This nanobody covers a patch of β-strands, neighbouring loops and part of a helix on a Paraburkholderia protein of the polyketide cyclase / dehydrase and lipid transport family.

Target: MVSLYREVPLETDAASAWETLRDSRNLARVFAGVLTDVRVEGDLRTVTFANGSVIEERIVAVDDAHMRVAYAVRGPNFEQHAASMQIVDESGGRCRLVWISDFLPDDRRAMVEPLMDAGCAAAARNLGR

Starting nanobody: QVQLQESGGGLVQPGGSLRLSCIASGRTSSIYQMGWFRQVPGKERTFVSGILWSSGSTYYVNSVKGRFTISRDRAKNTVYLQMNSLKPEDTAVYYCAAWDLPFDPPYWGQGTQVTVSS

The predicted pose of the binder on its target:
Amino acid sequence: MVSLYREVPLETDAASAWETLRDSRNLARVFAGVLTDVRVEGDLRTVTFANGSVIEERIVAVDDAHMRVAYAVRGPNFEQHAASMQIVDESGGRCRLVWISDFLPDDRRAMVEPLMDAGCAAAARNLGR
Amino acid sequence: QVQLQESGGGLVQPGGSLRLSCIASGRTSSIYQMGWFRQVPGKERTFVSGILWSSGSTYYVNSVKGRFTISRDRAKNTVYLQMNSLKPEDTAVYYCAAWDLPFDPPYWGQGTQVTVSS
């Protein structure tokens, strides 16, 4: 059982960050350098990585009240996967991103963790713009 | 290790069609995705199309949507690219690619030349 947890301080207010994050069409911009494309069809978002590989994600919930998007990776790389990104309001017109990824089997950590760390760095640079 | 061999390239007039094939051998049971890139001399390889091996879901760069169709035959470990309504800007070396994990570098074929000219 793996549970990855990251917090990313953001240089923007929570409402602006959430407006960007809640719309999956913005992910290629938010995660520029990691992702090269995002396609959205209904509740399915498909992300293309810089190396040309493609991952399909099902959007499980977009919760405006808690500024939280929940999603799951589809396909054969995971037995089970559940993840969320949440904007947490901070004083002073700032916020942070809380990103959680829970999955099986455990050996997928070697794949997921570097991607998540790169994503945190990209989000810190680009989210709230 | 996965080895990839492309075939089906050639010279075709604008508006014509070609069908590329790529057969995978070696440790093919771990293949997650196969796909096609293309490269024009002096430029980097660029994504053309991909297919997820298990589900068969397909993805295309915008410039080829509606003209190119990727498909696979899992029993033969083969991916195909049907290229219709070819344009001079489709002229490139086409490379087959296979991924066993999304983040890792893909395995590459040797490439097959496609030339679209009058």
């Amino acid at each position: 059982m793996v549970s990855l947890y990251r917090e990313v301080p953001l240089e923007t207010d929570a409402a602006s960050a959430w407006e960007t994050l809640r719309d999956s069409r913005n992910l290629a911009r938010v995660f520029a350098g990691v992702l090269t494309d995002v396609r959205v069809e209904g509740d399915l978002r498909t992300v293309t990585f810089a190396n040309g590989s493609v991952i399909e994600e099902r959007i499980v919930a977009v919760d405006d009240a808690h500024m939280r998007v929940a999603y799951a990776v589809r396909g054969p790389n995971f037995e089970q996967h559940a993840a969320s990104m949440q904007i947490v309001d901070e004083s002073g017109g700032r916020c942070r991103l809380v990103w959680i990824s829970d999955f099986l089997p455990d050996d997928r950590r070697a794949m997921v963790e570097p991607l998540m760390d790169a994503g945190c760095a990209a989000a810190a640079r680009n989210l709230g713009r | 290790q996965v080895q990839l061999q492309e075939s089906g390239g050639g010279l075709v007039q604008p508006g014509g069609s070609l069908r590329l094939s790529c057969i995978a051998s070696g440790r093919t049971s771990s293949i997650y995705q196969m796909g096609w890139f293309r490269q024009v001399p002096g430029k980097e390889r660029t994504f053309v199309s991909g297919i997820l091996w298990s589900s068969g879901s397909t993805y295309y760069v915008n410039s080829v949507k509606g003209r190119f169709t990727i498909s696979r035959d899992r029993a033969k470990n083969t991916v195909y690219l049907q290229m219709n309504s070819l344009k001079p800007e489709d002229t490139a070396v086409y490379y087959c690619a296979a991924w066993d994990l999304p983040f890792d570098p893909p395995y590459w074929g040797q490439g097959t030349q496609v030339t679209v000219s009058s």

All structures and binding changes here are computed predictions, unconfirmed by measurement. Numbering runs sequentially along each chain and follows no antibody scheme. Each round changes the parent sequence, meaning the best nanobody so far.

## Round 1: Tyr59

Problem: In CDR2, Tyr59 rests against target Thr46 and Val54 and hydrogen-bonds to Glu56. Does threonine in place of Tyr59 leave binding unchanged?

Solution: No, predicted binding rises sharply, and the change stays. Thr59 still touches target Val54 and hydrogen-bonds to Thr48. Nanobody Phe47 now meets target Thr48, nanobody Lys65 forms a salt bridge with target Asp37, and CDR3 rearranges its backbone bonds. The smaller side chain may let the nanobody settle differently.

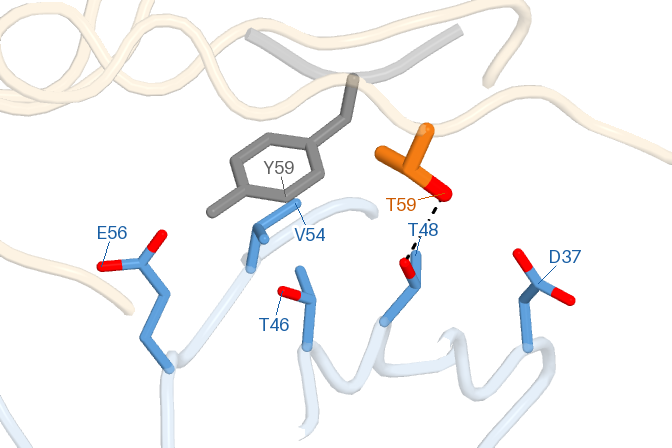
Threonine (orange) in place of Tyr59 (gray), with target Asp37, Thr46, Thr48, Val54 and Glu56 (blue). Only one of the repeated predictions is pictured each time, with dashes for its possible hydrogen bonds; only those that persist from model to model count as bonds in the text.

## Round 2: Asp104

Problem: Asp104 in CDR3 now has no stable target contact. Does glycine in its place make a better binder?

Solution: No, a worse one is predicted. Gly104 only grazes target Asn51 and Met111, and nanobody Tyr32 loses target Pro76. Glycine may loosen the loop.

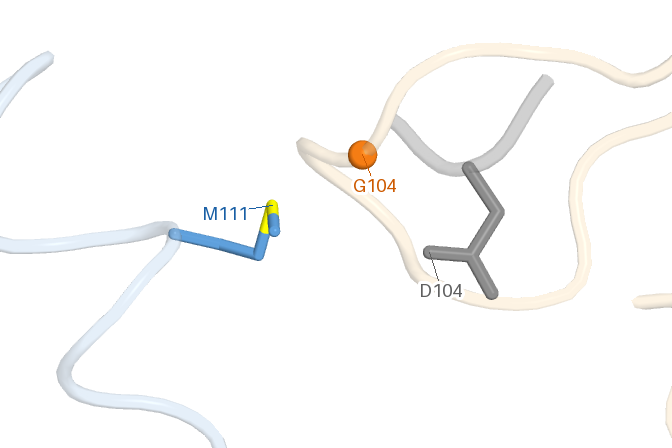
Glycine in place of Asp104, with target Met111.

## Round 3: Thr58

Problem: Thr58 in CDR2 hydrogen-bonds to target Arg39 through both backbone and side chain. Would ordering arginine in its place give you a better binder?

Solution: No, the prediction is a roughly equivalent binder, so the parent sequence stands. Arg58 keeps only the backbone bond, suggesting that the threonine hydroxyl matters little.

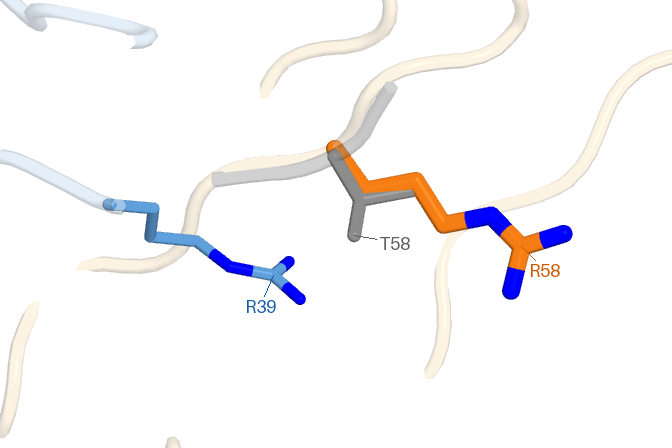
Arginine in place of Thr58, with target Arg39.

## Round 4: Gln33

Problem: Gln33 in CDR1 hydrogen-bonds to the backbone of target Gly52 and Val54 and lies against Ser53 and Val54. Does aspartate in its place leave binding unchanged?

Solution: No, predicted binding drops steeply, and no reliable complex emerges. Aspartate is shorter and cannot donate hydrogen bonds, so it probably suits this exposed backbone poorly.

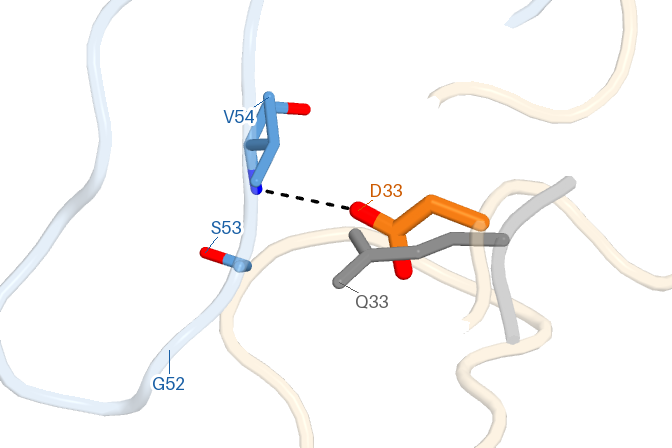
Aspartate in place of Gln33, with target Gly52, Ser53 and Val54.

## Round 5: Leu52 and Phe103

Problem: Leu52 in CDR2 touches target Val54 and Glu56. Phe103 in CDR3 nestles among target Phe49, Ser53, Ile55, Met111 and Leu115, its backbone bonding to Ser53. Do tyrosine in place of Leu52 and isoleucine in place of Phe103 make a better binder?

Solution: No, a far worse one is predicted, with its placement uncertain. Tyrosine may crowd the strand, or isoleucine may underfill the hydrophobic patch; their effects cannot be separated.

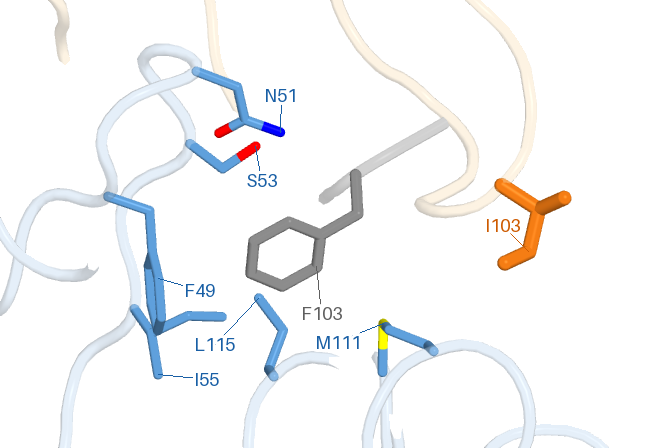
Isoleucine in place of Phe103, overlaid on the parent's pose, with target Phe49, Ile55, Met111 and Leu115.

## Round 6: Leu52 and Pro102

Problem: Leu52 meets target Val54 and Glu56, while Pro102 in CDR3 touches target Ile55 and Asn77. Would ordering phenylalanine in place of Leu52 and asparagine in place of Pro102 give you a better binder?

Solution: No, expect a much worse one, with no dependable docking position. Added bulk, lost proline rigidity or both could be responsible.

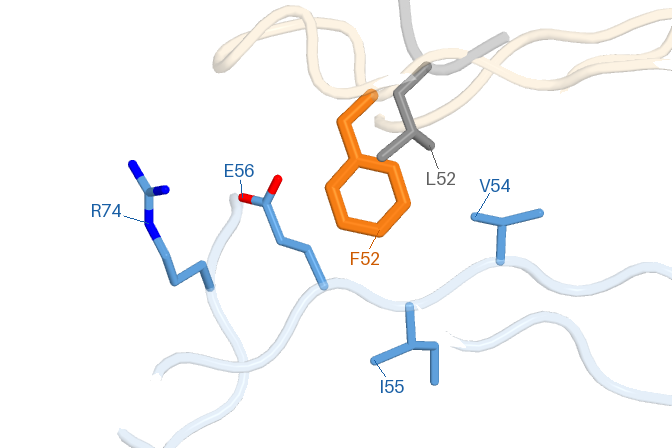
Phenylalanine in place of Leu52, with target Val54, Ile55, Glu56 and Arg74.

## Round 7: Tyr32

Problem: Tyr32 in CDR1 hydrogen-bonds to the backbone of target Val54 and leans on Pro76. Does phenylalanine in its place leave binding unchanged?

Solution: No, computed binding falls sharply. Phe32 merely brushes target Val54, Pro76 and Asn77, and nanobody Pro102 trades target Ile55 for Met111. Only the hydroxyl is removed, so its bond probably anchors the ring.

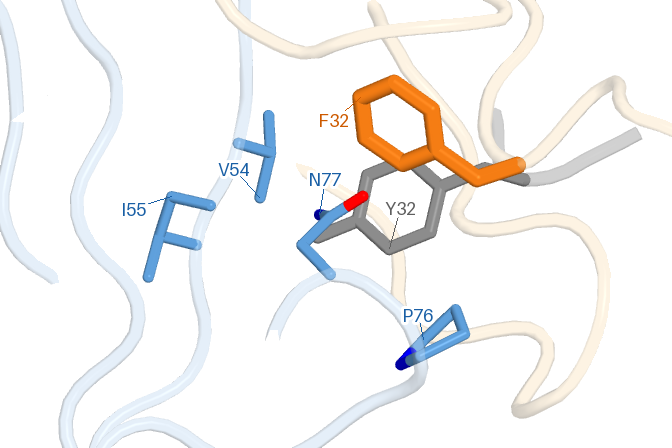
Phenylalanine in place of Tyr32, with target Val54, Pro76 and Asn77.

## Round 8: Ser54 and Ser57

Problem: In CDR2, Ser54 has no lasting target contact, and Ser57 hydrogen-bonds to target Glu56. Do tyrosine in place of Ser54 and asparagine in place of Ser57 make a better binder?

Solution: Yes, a far better one is predicted, and both carry forward. Tyr54 hydrogen-bonds to target Glu56 and covers Gly75 and Pro76. Asn57 bonds to target Arg39, Thr46 and Glu56, and nanobody Pro102 gains target Met111. Broader packing and a richer polar network may both contribute.

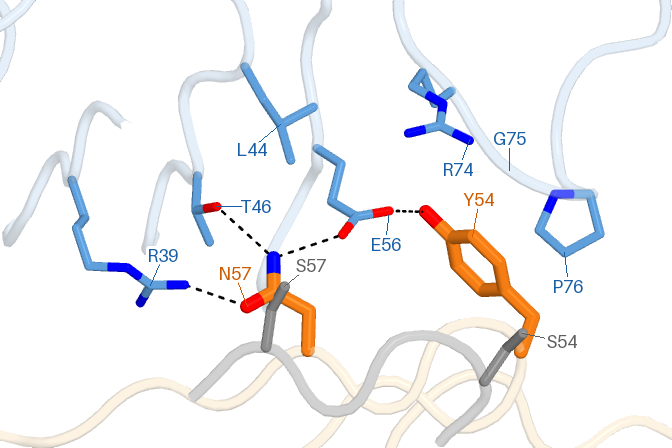
Tyrosine in place of Ser54 and asparagine in place of Ser57, with target Arg39, Thr46, Glu56, Gly75 and Pro76.

## Round 9: Ser55

Problem: Ser55 in CDR2 hydrogen-bonds to target Glu56. Would ordering threonine in its place give you a better binder?

Solution: No, expect a much worse one. Thr55 keeps the bond and presses against target Glu56, but nanobody Tyr54 loses its own bond to that glutamate. The added methyl group probably disturbs the network.

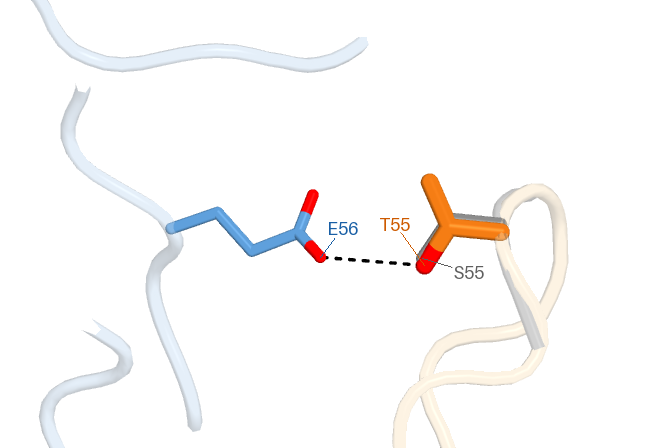
Threonine in place of Ser55, with target Glu56.

## Round 10: Asn57 and Thr58

Problem: Asn57 hydrogen-bonds to target Arg39, Thr46 and Glu56, and the backbone of nanobody Thr58 bonds to that arginine. Do glutamine in place of Asn57 and isoleucine in place of Thr58 leave binding unchanged?

Solution: No, modelled binding drops greatly. Ile58 keeps the backbone bond, but Gln57 only rests on target Glu56, and nanobody Thr59 loses target Val54. The longer amide may overshoot its partners, though isoleucine could also contribute.

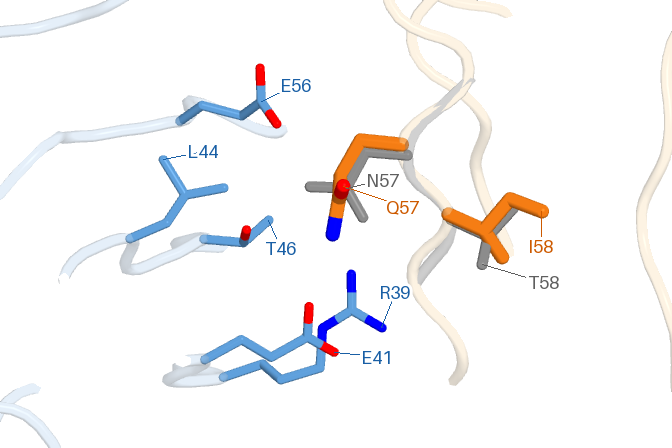
Glutamine in place of Asn57 and isoleucine in place of Thr58, with target Arg39, Thr46 and Glu56.

## Round 11: Tyr32 and Phe103

Problem: Tyr32 bonds to the backbone of target Val54 and touches Pro76 and Asn77. Phe103 fills the target's hydrophobic patch and bonds to its Ser53. Do glutamine in place of Tyr32 and valine in place of Phe103 make a better binder?

Solution: No, a far worse one is predicted. Gln32 touches only target Asn77, and Val103 only target Met111 and Leu115. New backbone bonds from nanobody Pro102 to target Asn51 and Ser53 apparently cannot offset losing both aromatic side chains.

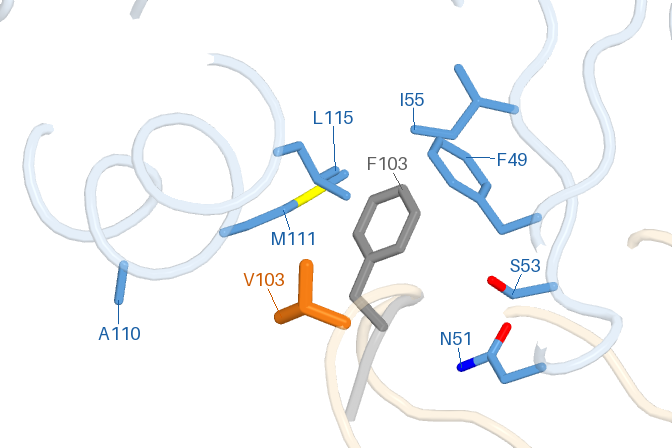
Valine in place of Phe103, with target Phe49, Ser53, Ile55, Met111 and Leu115.

## Round 12: Gln33

Problem: Gln33 still bonds to the backbone of target Gly52 and Val54. Would ordering tyrosine in its place give you a better binder?

Solution: No, expect a much worse one, without a trustworthy modelled complex. Together with aspartate, this suggests that the site needs both glutamine's shape and its amide.

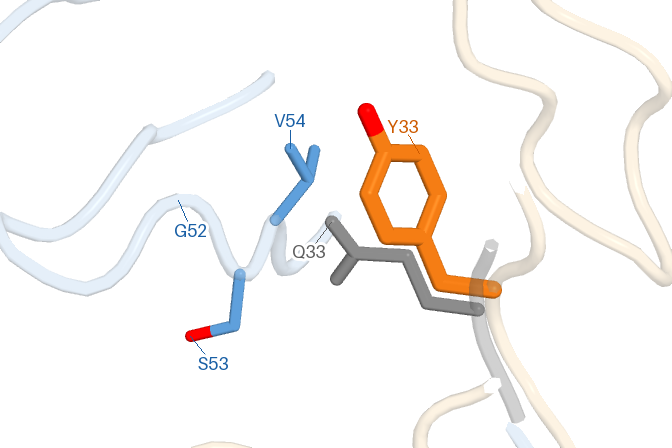
Tyrosine in place of Gln33, with target Gly52, Ser53 and Val54.

## Round 13: Trp53

Problem: Trp53 in CDR2 makes no consistent target contact. Does asparagine in its place leave binding unchanged?

Solution: No, predicted binding goes up, and this becomes the parent sequence. Asn53 also lacks a stable partner, so contacts do not explain the gain.

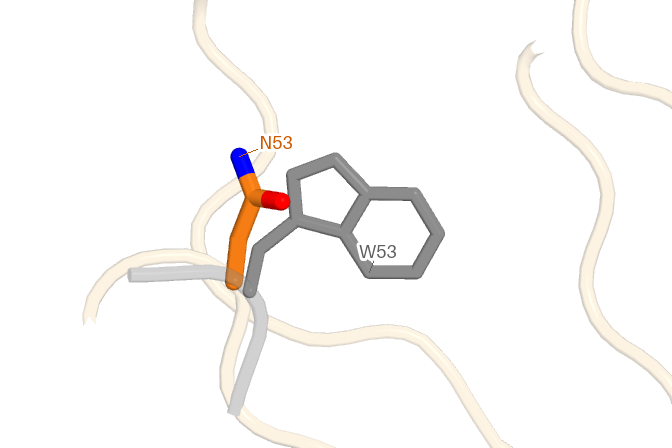
Asparagine in place of Trp53, with no target residue near enough to draw.

## Round 14: Leu52

Problem: Leu52 still lies against target Val54 and Glu56. Does glycine in its place make a better binder?

Solution: No, a far worse one is predicted, and it cannot be placed reliably. Glycine probably leaves a gap and makes CDR2 more flexible.

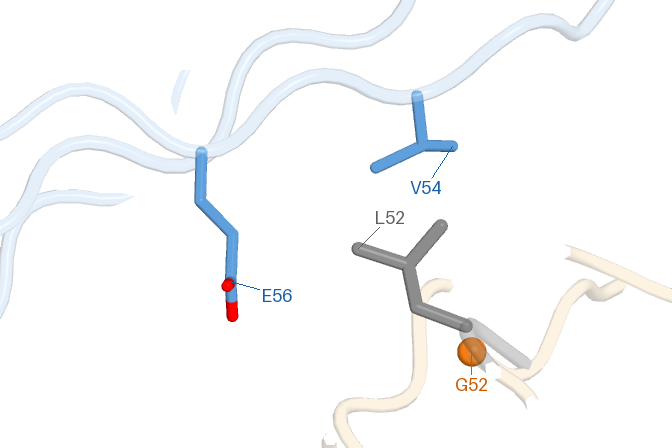
Glycine in place of Leu52, overlaid on the parent's pose, with target Val54 and Glu56.

## Round 15: Tyr54 and Asn57

Problem: Tyr54 bonds to target Glu56 and covers Arg74, Gly75 and Pro76. Asn57 bonds to target Arg39, Thr46 and Glu56. Would ordering tryptophan in place of Tyr54 and methionine in place of Asn57 give you a better binder?

Solution: No, expect a much worse one. Trp54 still covers the loop and Met57 touches target Thr46, but neither forms hydrogen bonds, and nanobody Thr58 loses its bond to target Arg39. Packing alone seems unable to replace the polar network.

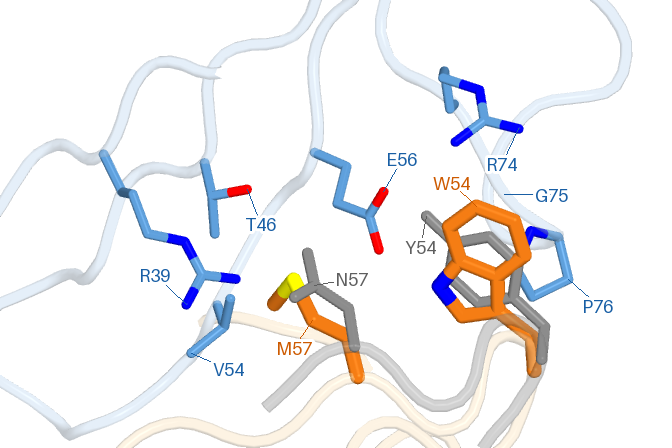
Tryptophan in place of Tyr54 and methionine in place of Asn57, with target Arg39, Thr46, Glu56 and Arg74 to Pro76.

## What this target wants

The best design carries asparagine in place of Trp53, tyrosine in place of Ser54, asparagine in place of Ser57 and threonine in place of Tyr59. It is predicted to bind far better than the start, through a confidently modelled interface.

Best sequence: QVQLQESGGGLVQPGGSLRLSCIASGRTSSIYQMGWFRQVPGKERTFVSGILNYSGNTTYVNSVKGRFTISRDRAKNTVYLQMNSLKPEDTAVYYCAAWDLPFDPPYWGQGTQVTVSS

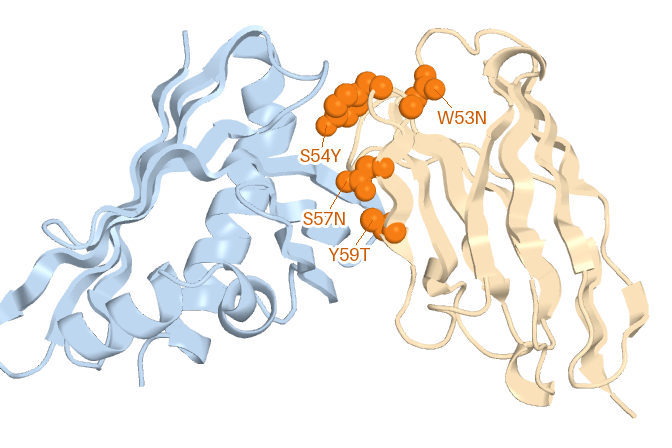
The final complex, with the target pale blue, the nanobody pale orange and its changed side chains as orange spheres.

The predictions favor a binder that grips the target backbone at Gly52 and Val54 through a glutamine amide at position 33 and a tyrosine hydroxyl at 32. Nonpolar contacts flank this grip. Nanobody Leu52 and the compact Thr59 cover target Val54, Pro102 and Phe103 meet target Ile55 and Met111, and the phenylalanine also reaches target Phe49 and Leu115.

Around target Glu56, they favor closely fitted polar groups: nanobody Tyr54, Ser55 and Asn57, the last also engaging target Arg39 and Thr46. Nanobody position 58 tolerates arginine, and 53 prefers asparagine to tryptophan for unclear reasons.

They argue against glycine at nanobody 52 or 104, aspartate or tyrosine at 33, removing the hydroxyl at 32, and even an extra methyl at 55. Aromatic rings at 52, longer side chains at 57, smaller ones at 103 and replacing Pro102 also look unfavorable, though that evidence comes only from paired changes.